Biochemist: Our target is a Knr4/Smi1-like domain-containing protein from Flavobacteriales: MKTEITESENSITLADIQNVETEFNFTMPENLKKLYLKYNGGVVGDGYYEINSIKYGQVKIEDTIDSLQITEKHIPREYLPFASTAVGHILCIYIGNDSKKGQIYLFRYDEMEPTFYSKTLEEFFKINSIDDL

The starting binder is this nanobody: DVQLQESGGGLVQAGGSLRLSCAASGSISDMWWSGWWRQAPGKEREFVARISGQTRTFLADSVKGRFTISIDSAENTLALQMNRLKPEDTAVYYCFAIRKSGYWGQGTQVTVSS

Predicted structure:
Amino acid sequence: MKTEITESENSITLADIQNVETEFNFTMPENLKKLYLKYNGGVVGDGYYEINSIKYGQVKIEDTIDSLQITEKHIPREYLPFASTAVGHILCIYIGNDSKKGQIYLFRYDEMEPTFYSKTLEEFFKINSIDDL
Amino acid sequence: DVQLQESGGGLVQAGGSLRLSCAASGSISDMWWSGWWRQAPGKEREFVARISGQTRTFLADSVKGRFTISIDSAENTLALQMNRLKPEDTAVYYCFAIRKSGYWGQGTQVTVSS
Repeated sequence: MKTEITESENSITLADIQNVETEFNFTMPENLKKLYLKYNGGVVGDGYYEINSIKYGQVKIEDTIDSLQITEKHIPREYLPFASTAVGHILCIYIGNDSKKGQIYLFRYDEMEPTFYSKTLEEFFKINSIDDL
Repeated sequence: DVQLQESGGGLVQAGGSLRLSCAASGSISDMWWSGWWRQAPGKEREFVARISGQTRTFLADSVKGRFTISIDSAENTLALQMNRLKPEDTAVYYCFAIRKSGYWGQGTQVTVSS
């Protein structure tokens, strides 16, 4: 069965992503940028996972970074939040400069410790390349 | 800080309906996620339904077609309309909401008699 993303928000540009990177002082992984340029957020498959949008939409990456990483400090800055589960857990891609780079982690709300979720974003989507979406 | 209080539980015969409400001290419409979980005796708490961004709903398979989740922005409440209730729906129902932190209500008992 092919993984599909539906209900994406309006398309964005690389400049829109760069604005978020500059505002929050991070570098988005290239595979995640490719995803956002193709699908600006949306619902994954049967709807258990939702990808947060950028610039447009109700639940945006900007708001998640500001709330969870800056204000509440629940999620360390090395774990870039980009998605959520139906039960409200937050999915992050690791952006630190170590062996975990690119791995997907899950944070339960009210917990300080990440749980390993998948080795790569592509493995999370069960695909070989973002181009396959 | 948001406080949540459930109401509307009670005893109902199978096939009947109940409407649960969750009152919030903060703006429920500003939550990223709000929804309902339930816990039957001797079981783990299980997901029932959620609404994200006021518009996207997701319901557990066991309640699809029978339950509806909605937000009343004017009353600042989250609602769960439960139709065609079954004895298996008997549980304590908990409201939850997430924006900065997770907030839970204390629960309301729903009992469905056969």

How does it sit?

Structural biologist: Every structure and outcome here is computed, and none is measured. Numbering runs sequentially along each chain, without an antibody scheme. In the binder's CDR1 loop, Trp32 lies against a target helix and Trp33 against target Ser84 and Gly88. CDR2's Arg50, Ser52 and Arg56 surround target Glu50, while Phe58 rests on neighbouring target loops. Framework Trp37 and Phe47 cover target Val87, and CDR3 reaches target Glu72 and Tyr109.

Biochemist: What does Phe58Ile/Lys100Asn do to the binder?

Structural biologist: It is predicted to be harmful. Phe58 originally meets target Gly47, Tyr48 and Ala86, and CDR3's Lys100 leans on target Glu72. The variant has no reliable placement, so its contacts are unknown, and either swap could be responsible. The starting design remains the current lead, the one each new design is made from and compared with.

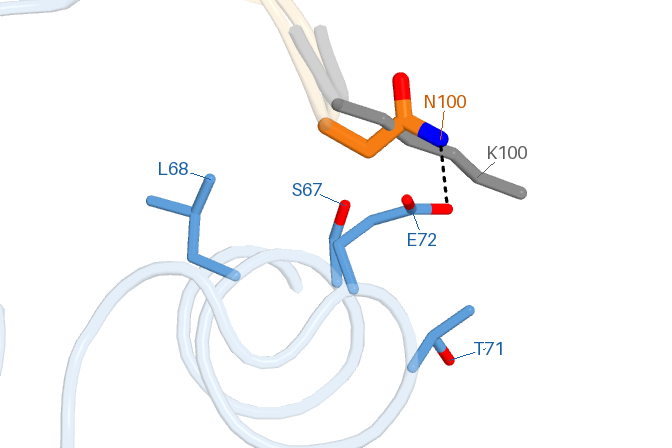
Lys100Asn near target Ser67 and Glu72, with the old side chain gray, the new one orange and target residues blue. The close-ups each come from a single predicted structure, whose polar contacts are dashed; only those that persist from model to model count as bonds in the text.

Biochemist: And Arg56Ser?

Structural biologist: The calculation disfavors it. Arg56 forms salt bridges with target Glu7 and Glu50, hydrogen-bonds to Glu7's backbone and touches Val43. The new arrangement is uncertain, but short, neutral serine probably cannot span those acids or offset their charge. Arginine stays.

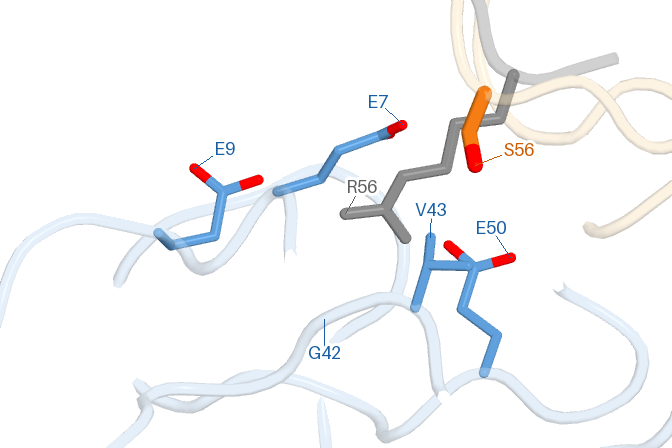
Arg56Ser beside target Glu7, Glu9, Val43 and Glu50.

Biochemist: What about Trp32Thr?

Structural biologist: That swap is predicted to be very harmful. The tryptophan spreads across target Val59, Asp63, Thr64, Ser67 and Leu68. No dependable complex emerges with threonine, which likely offers too little surface to cover this patch.

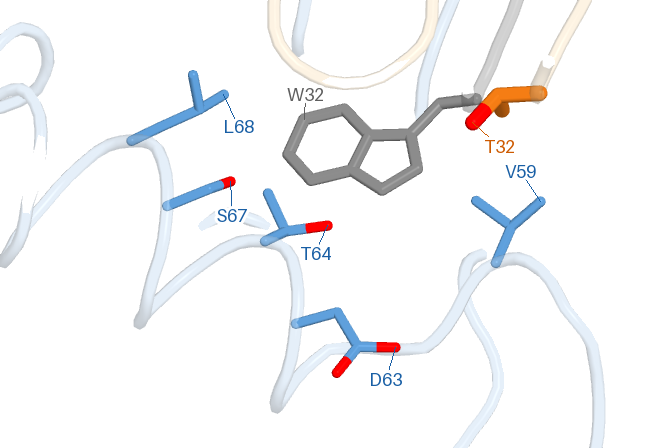
Trp32Thr against target Val59, Asp63, Thr64, Ser67 and Leu68.

Biochemist: How does Trp32Tyr/Gly53Asp/Phe58Leu fare?

Structural biologist: It is strongly disfavored by the calculation. Two aromatic contact residues shrink, and CDR2's Gly53, which grazes target Gln58, becomes an acid near an already acidic surface. The binder's position is unresolved, and the three effects cannot be separated.

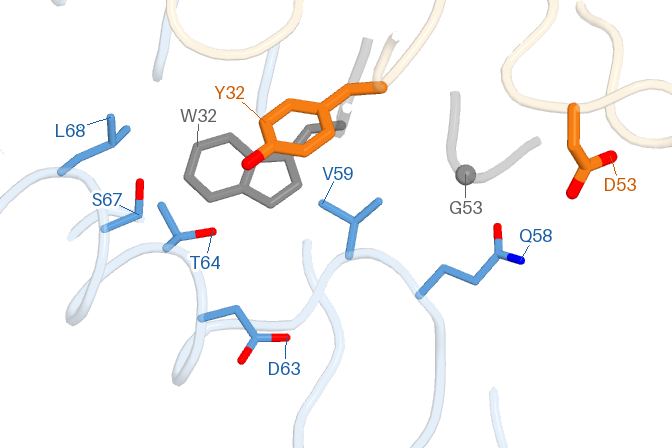
Trp32Tyr/Gly53Asp with target Gln58, Val59, Asp63 and Leu68.

Biochemist: And Ser29Leu/Gly53Arg/Phe58Leu?

Structural biologist: The calculation strongly disfavors this design too. CDR1's Ser29 and CDR2's Gly53 only brush target Gln58, and both gain bulk, while binder position 58 loses its ring. Crowding or lost packing could matter, though there is no trustworthy structure to tell.

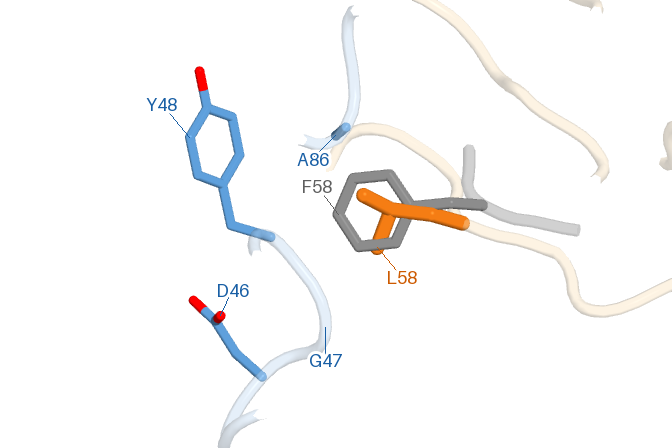
Phe58Leu beside target Asp46, Gly47, Tyr48 and Ala86.

Biochemist: What happens with Trp32Tyr/Arg56Leu?

Structural biologist: The pair is predicted to be very harmful. Tyrosine offers the target helix a smaller ring, and leucine cannot form arginine's salt bridges to target Glu7 and Glu50. Both may contribute, but the new contacts are unclear.

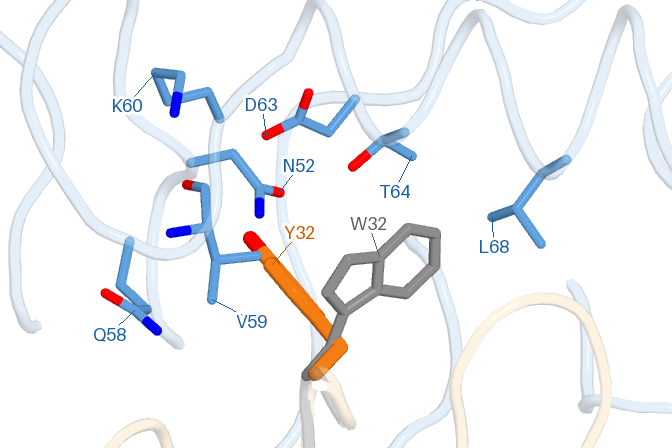
Trp32Tyr, laid onto the earlier design's pose, near target Val59, Asp63, Thr64 and Leu68.

Biochemist: How about Arg50Trp/Arg99Tyr?

Structural biologist: It is heavily disfavored by the calculation. Binder Arg50 pairs with target Glu50 and touches Ala86, whereas CDR3's Arg99 has no consistent partner on the target. The variant cannot be placed with confidence, but trading that salt bridge for a bulky neutral ring is the likelier cause.

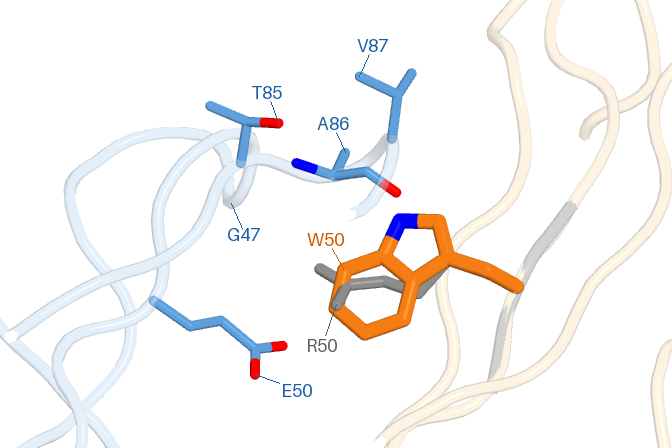
Arg50Trp, overlaid on the earlier design's pose, near target Glu50, Thr85 and Ala86.

Biochemist: And Ser52Pro alone?

Structural biologist: It is predicted to be very harmful. Ser52 hydrogen-bonds to target Glu50. Proline has neither a hydroxyl nor a backbone NH to donate, and it may distort CDR2, although the resulting geometry is uncertain.

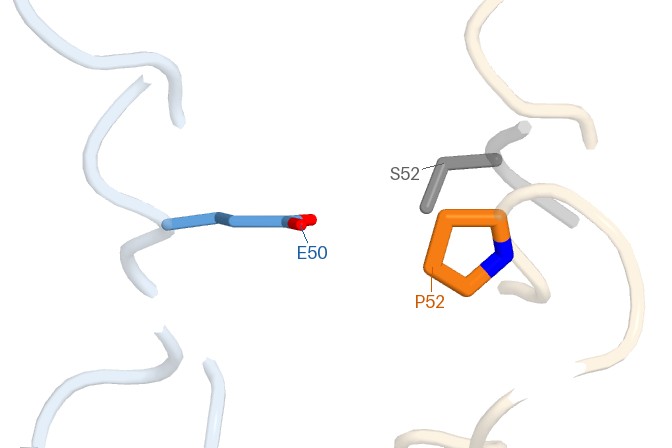
Ser52Pro next to target Glu50.

Biochemist: What comes of Arg56Gln/Phe58Lys/Ile98Leu?

Structural biologist: The calculation strongly disfavors it. The design removes a charge facing target Glu7 and Glu50, takes the ring away from target Tyr48, and reshapes the CDR3 side chain that meets target Gly88 and Tyr109. No convincing arrangement results, and no single swap can be blamed.

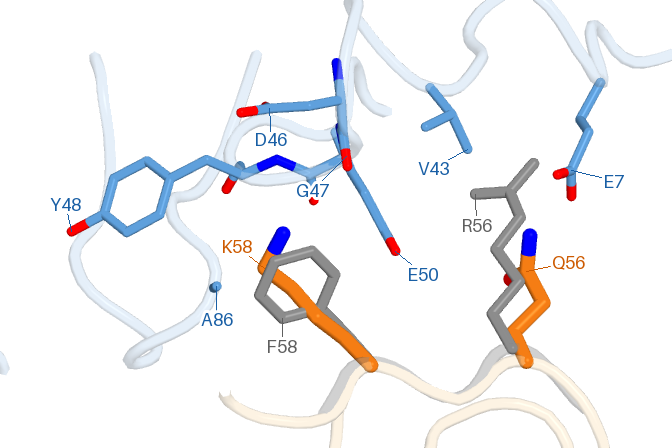
Arg56Gln/Phe58Lys, laid onto the earlier design's pose, with target Glu7, Tyr48, Glu50 and Ala86.

Biochemist: And Lys100Gln/Ser101Thr?

Structural biologist: This design is predicted to be harmful. Lys100 rests against target Glu72, which the next binder residue, Ser101, just skims. The variant's placement is doubtful, and those modest contacts do not settle why.

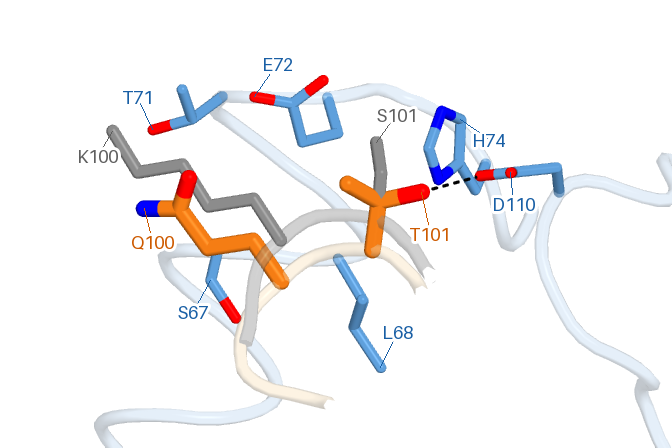
Lys100Gln/Ser101Thr near target Ser67, Glu72 and His74.

Biochemist: How does Trp33Phe/Gly53Phe turn out?

Structural biologist: The calculation disfavors it by a wide margin, so the starting design is still the current lead. Trp33 lies against target Ser84 and Gly88, and Gly53 hardly reaches target Gln58. A smaller ring at the first position might leave a gap, and a new ring at the second might strain CDR2. Without a reliable model of the complex, both remain guesses.

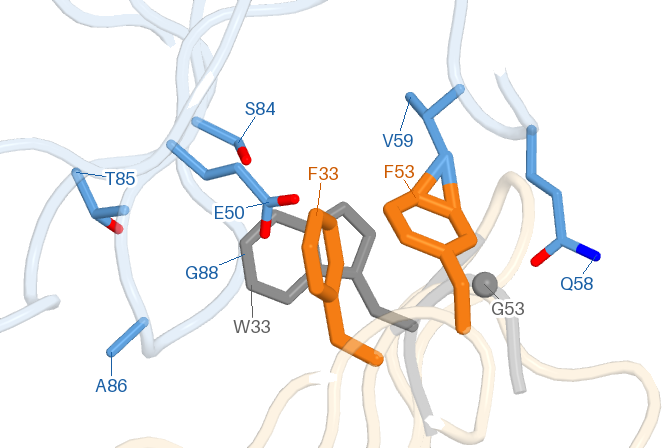
Trp33Phe/Gly53Phe with target Gln58, Val59, Ser84 and Gly88.

Biochemist: What does Phe58Tyr do?

Structural biologist: It is predicted to be helpful, and this design replaces the starting one as the current lead. Tyrosine keeps the ring's contacts with target Gly47, Tyr48 and Ala86 and adds Asp46. Binder Arg50 also gains a hydrogen bond to the backbone of target Gly47. A hydroxyl-tipped ring plausibly suits this loop's polar edge while preserving the flat face that isoleucine, leucine and lysine lack, though each of those comes with other swaps.

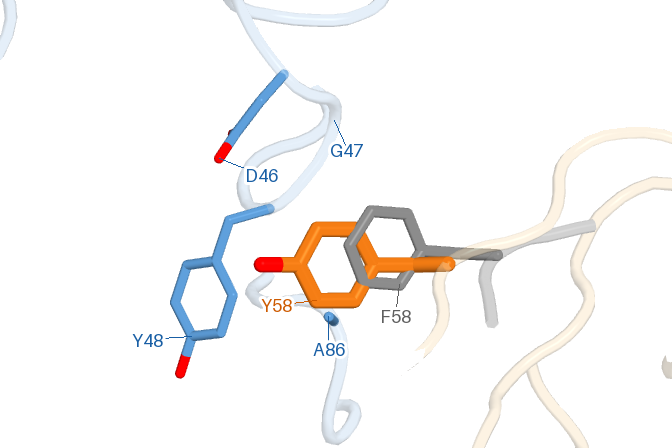
Phe58Tyr against target Asp46, Gly47, Tyr48 and Ala86.

Biochemist: And Lys100Gly?

Structural biologist: The calculation favors it, and Gly100 joins Tyr58 in the current lead. Before the swap, the lysine lies against target Ser67 and Glu72, whereas glycine only grazes target Ser67 and Leu68. Less contact does not explain a gain. Perhaps glycine lets CDR3 bend more comfortably beside the helix, a freedom that asparagine and glutamine would not provide.

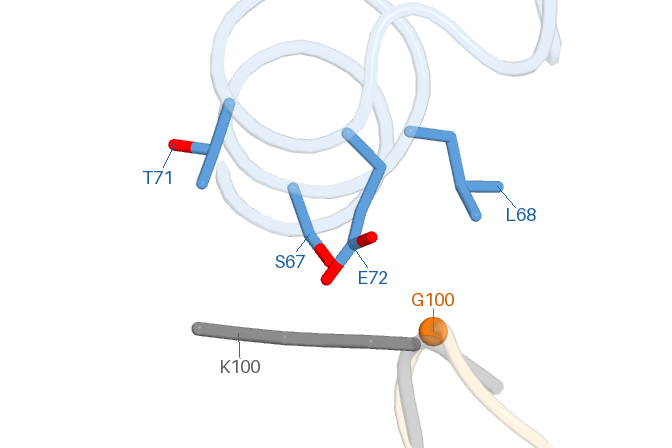
Lys100Gly beside target Ser67, Leu68, Thr71 and Glu72.

Biochemist: What about Gly53Tyr?

Structural biologist: This swap is predicted to be harmful and is not kept. Where glycine merely brushes target Gln58, tyrosine settles against both Gln58 and Val59. However, binder Ser29 loses the backbone hydrogen bond to target Gln58 that it has in the current lead. The added packing may not repay that loss, or CDR2 may need glycine's flexibility here. Both readings fit the disfavored designs carrying aspartate, arginine or phenylalanine at this position.

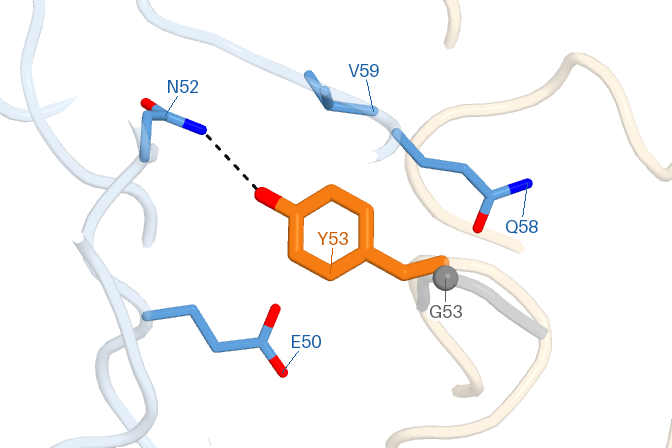
Gly53Tyr near target Glu50, Asn52, Gln58 and Val59.

Biochemist: How does Ser29Lys/Tyr58Met/Phe96Tyr fare?

Structural biologist: It is strongly disfavored by the calculation, so the current lead stands. Binder position 29 loses its backbone hydrogen bond to target Gln58. Met58 still meets target Gly47, Tyr48 and Ala86 but no longer Asp46, and binder Arg50 loses its bond to the Gly47 backbone, undoing what Phe58Tyr adds.

There are new contacts too. CDR3's position 96 leaves target Tyr109 to hydrogen-bond with the backbone of target Ala86 and rest on Val87. Binder Trp33 reaches target Val59, and binder Arg50 bonds to target Ser84 and the Thr85 backbone. The losses presumably weigh more, but the three swaps cannot be judged separately.

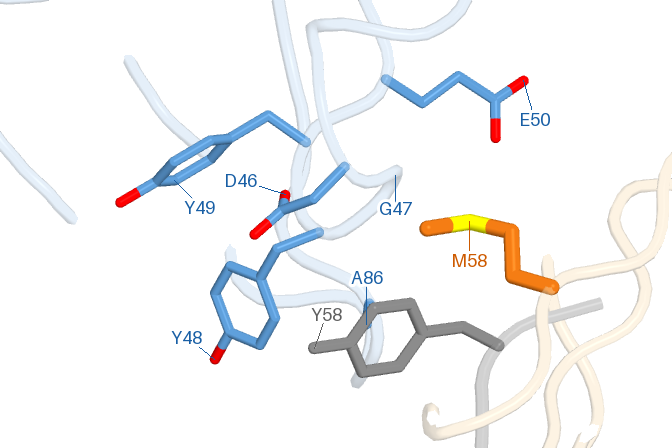
Tyr58Met with target Asp46, Gly47, Tyr48 and Ala86.

Biochemist: What happens with Phe96Asn/Gly102Ile?

Structural biologist: Together they are predicted to be helpful, and both enter the current lead. Phe96 rests on target Tyr109, while asparagine there has no lasting contact. Further along CDR3, Ile102 takes over that tyrosine, where glycine has no steady partner. Binder Met31 also gains a backbone hydrogen bond to target Gln58, and binder Arg50 bonds to the backbone of target Thr85. A branched, nonpolar side chain may cover the tyrosine ring better from position 102, but neither swap appears alone, so the credit belongs to the pair.

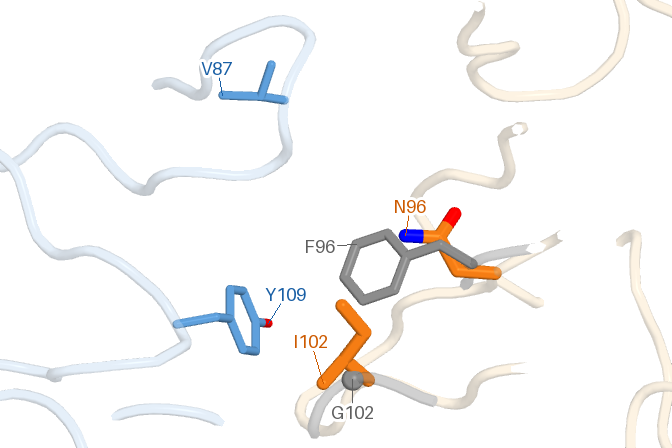
Phe96Asn/Gly102Ile near target Val87 and Tyr109.

Biochemist: And Asp30Ser/Ile98Glu/Arg99Tyr?

Structural biologist: The calculation favors this design, which becomes the current lead. CDR1's position 30 just skims target Gln58, before and after. Ile98's packing against target Tyr109 gives way to glutamate's faint contact with target Gly88 and Tyr109. Tyr99 brushes target Asp63, as the arginine does, and also Ser67. These light contacts do not explain the result. Elsewhere, binder Trp33 gains contact with target Val59 and binder Arg50 a hydrogen bond to target Ser84, so the three swaps together may help the binder settle.

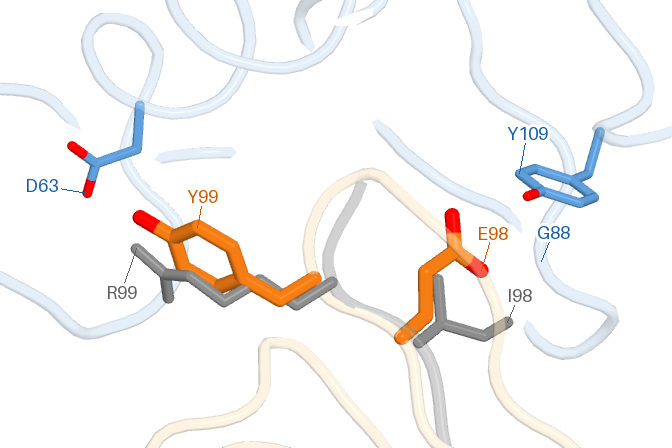
Ile98Glu/Arg99Tyr with target Asp63, Gly88 and Tyr109.

Biochemist: Which design comes out best overall?

Structural biologist: That one, carrying Asp30Ser/Phe58Tyr/Phe96Asn/Ile98Glu/Arg99Tyr/Lys100Gly/Gly102Ile. The calculation strongly favors it over the start, and its interface is predicted with confidence. Its sequence is: DVQLQESGGGLVQAGGSLRLSCAASGSISSMWWSGWWRQAPGKEREFVARISGQTRTYLADSVKGRFTISIDSAENTLALQMNRLKPEDTAVYYCNAEYGSIYWGQGTQVTVSS

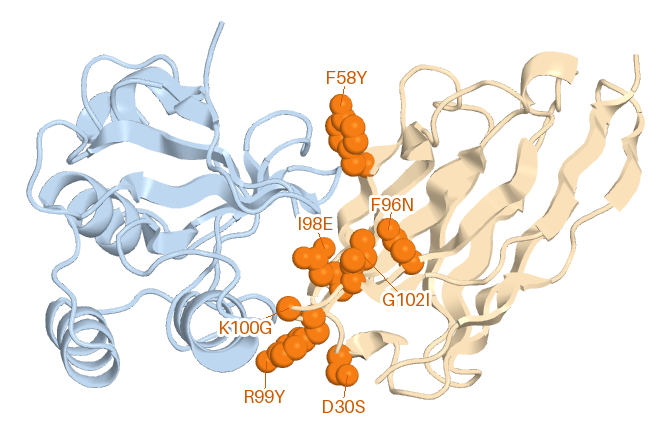
The whole final complex, with the target pale blue, the binder pale orange and the side chains that differ from the start as orange spheres.

Biochemist: What does this target want from a binder?

Structural biologist: The predictions favor positive charges and hydrogen-bond donors facing its acidic patch. Binder Arg50 and Ser52 engage target Glu50, and binder Arg56 forms salt bridges with target Glu7, Glu9 and Glu50. Around them, the favored designs keep broad aromatic side chains: Trp32 on the target helix, Trp33 on target Val59, Ser84 and Ile90, and Trp37 and Phe47, which are never varied, over target Val87. At binder position 58, tyrosine is favored over phenylalanine against the target loop from Asp46 to Tyr48.

At the edges, the best model has binder Ser29 and Met31 holding target Gln58 through their backbones, and binder Ser101 hydrogen-bonded to target Glu72. CDR3 accepts the most change, with glycine favored at 100 and nonpolar Ile102, paired with Asn96, covering target Tyr109.

The predictions argue against shrinking binder Trp32, removing the charge of Arg56, putting proline at 52 or adding bulk at 53. Designs lacking Arg50, Trp33 or the ring at 58 are disfavored as well, although that evidence comes only from combined swaps.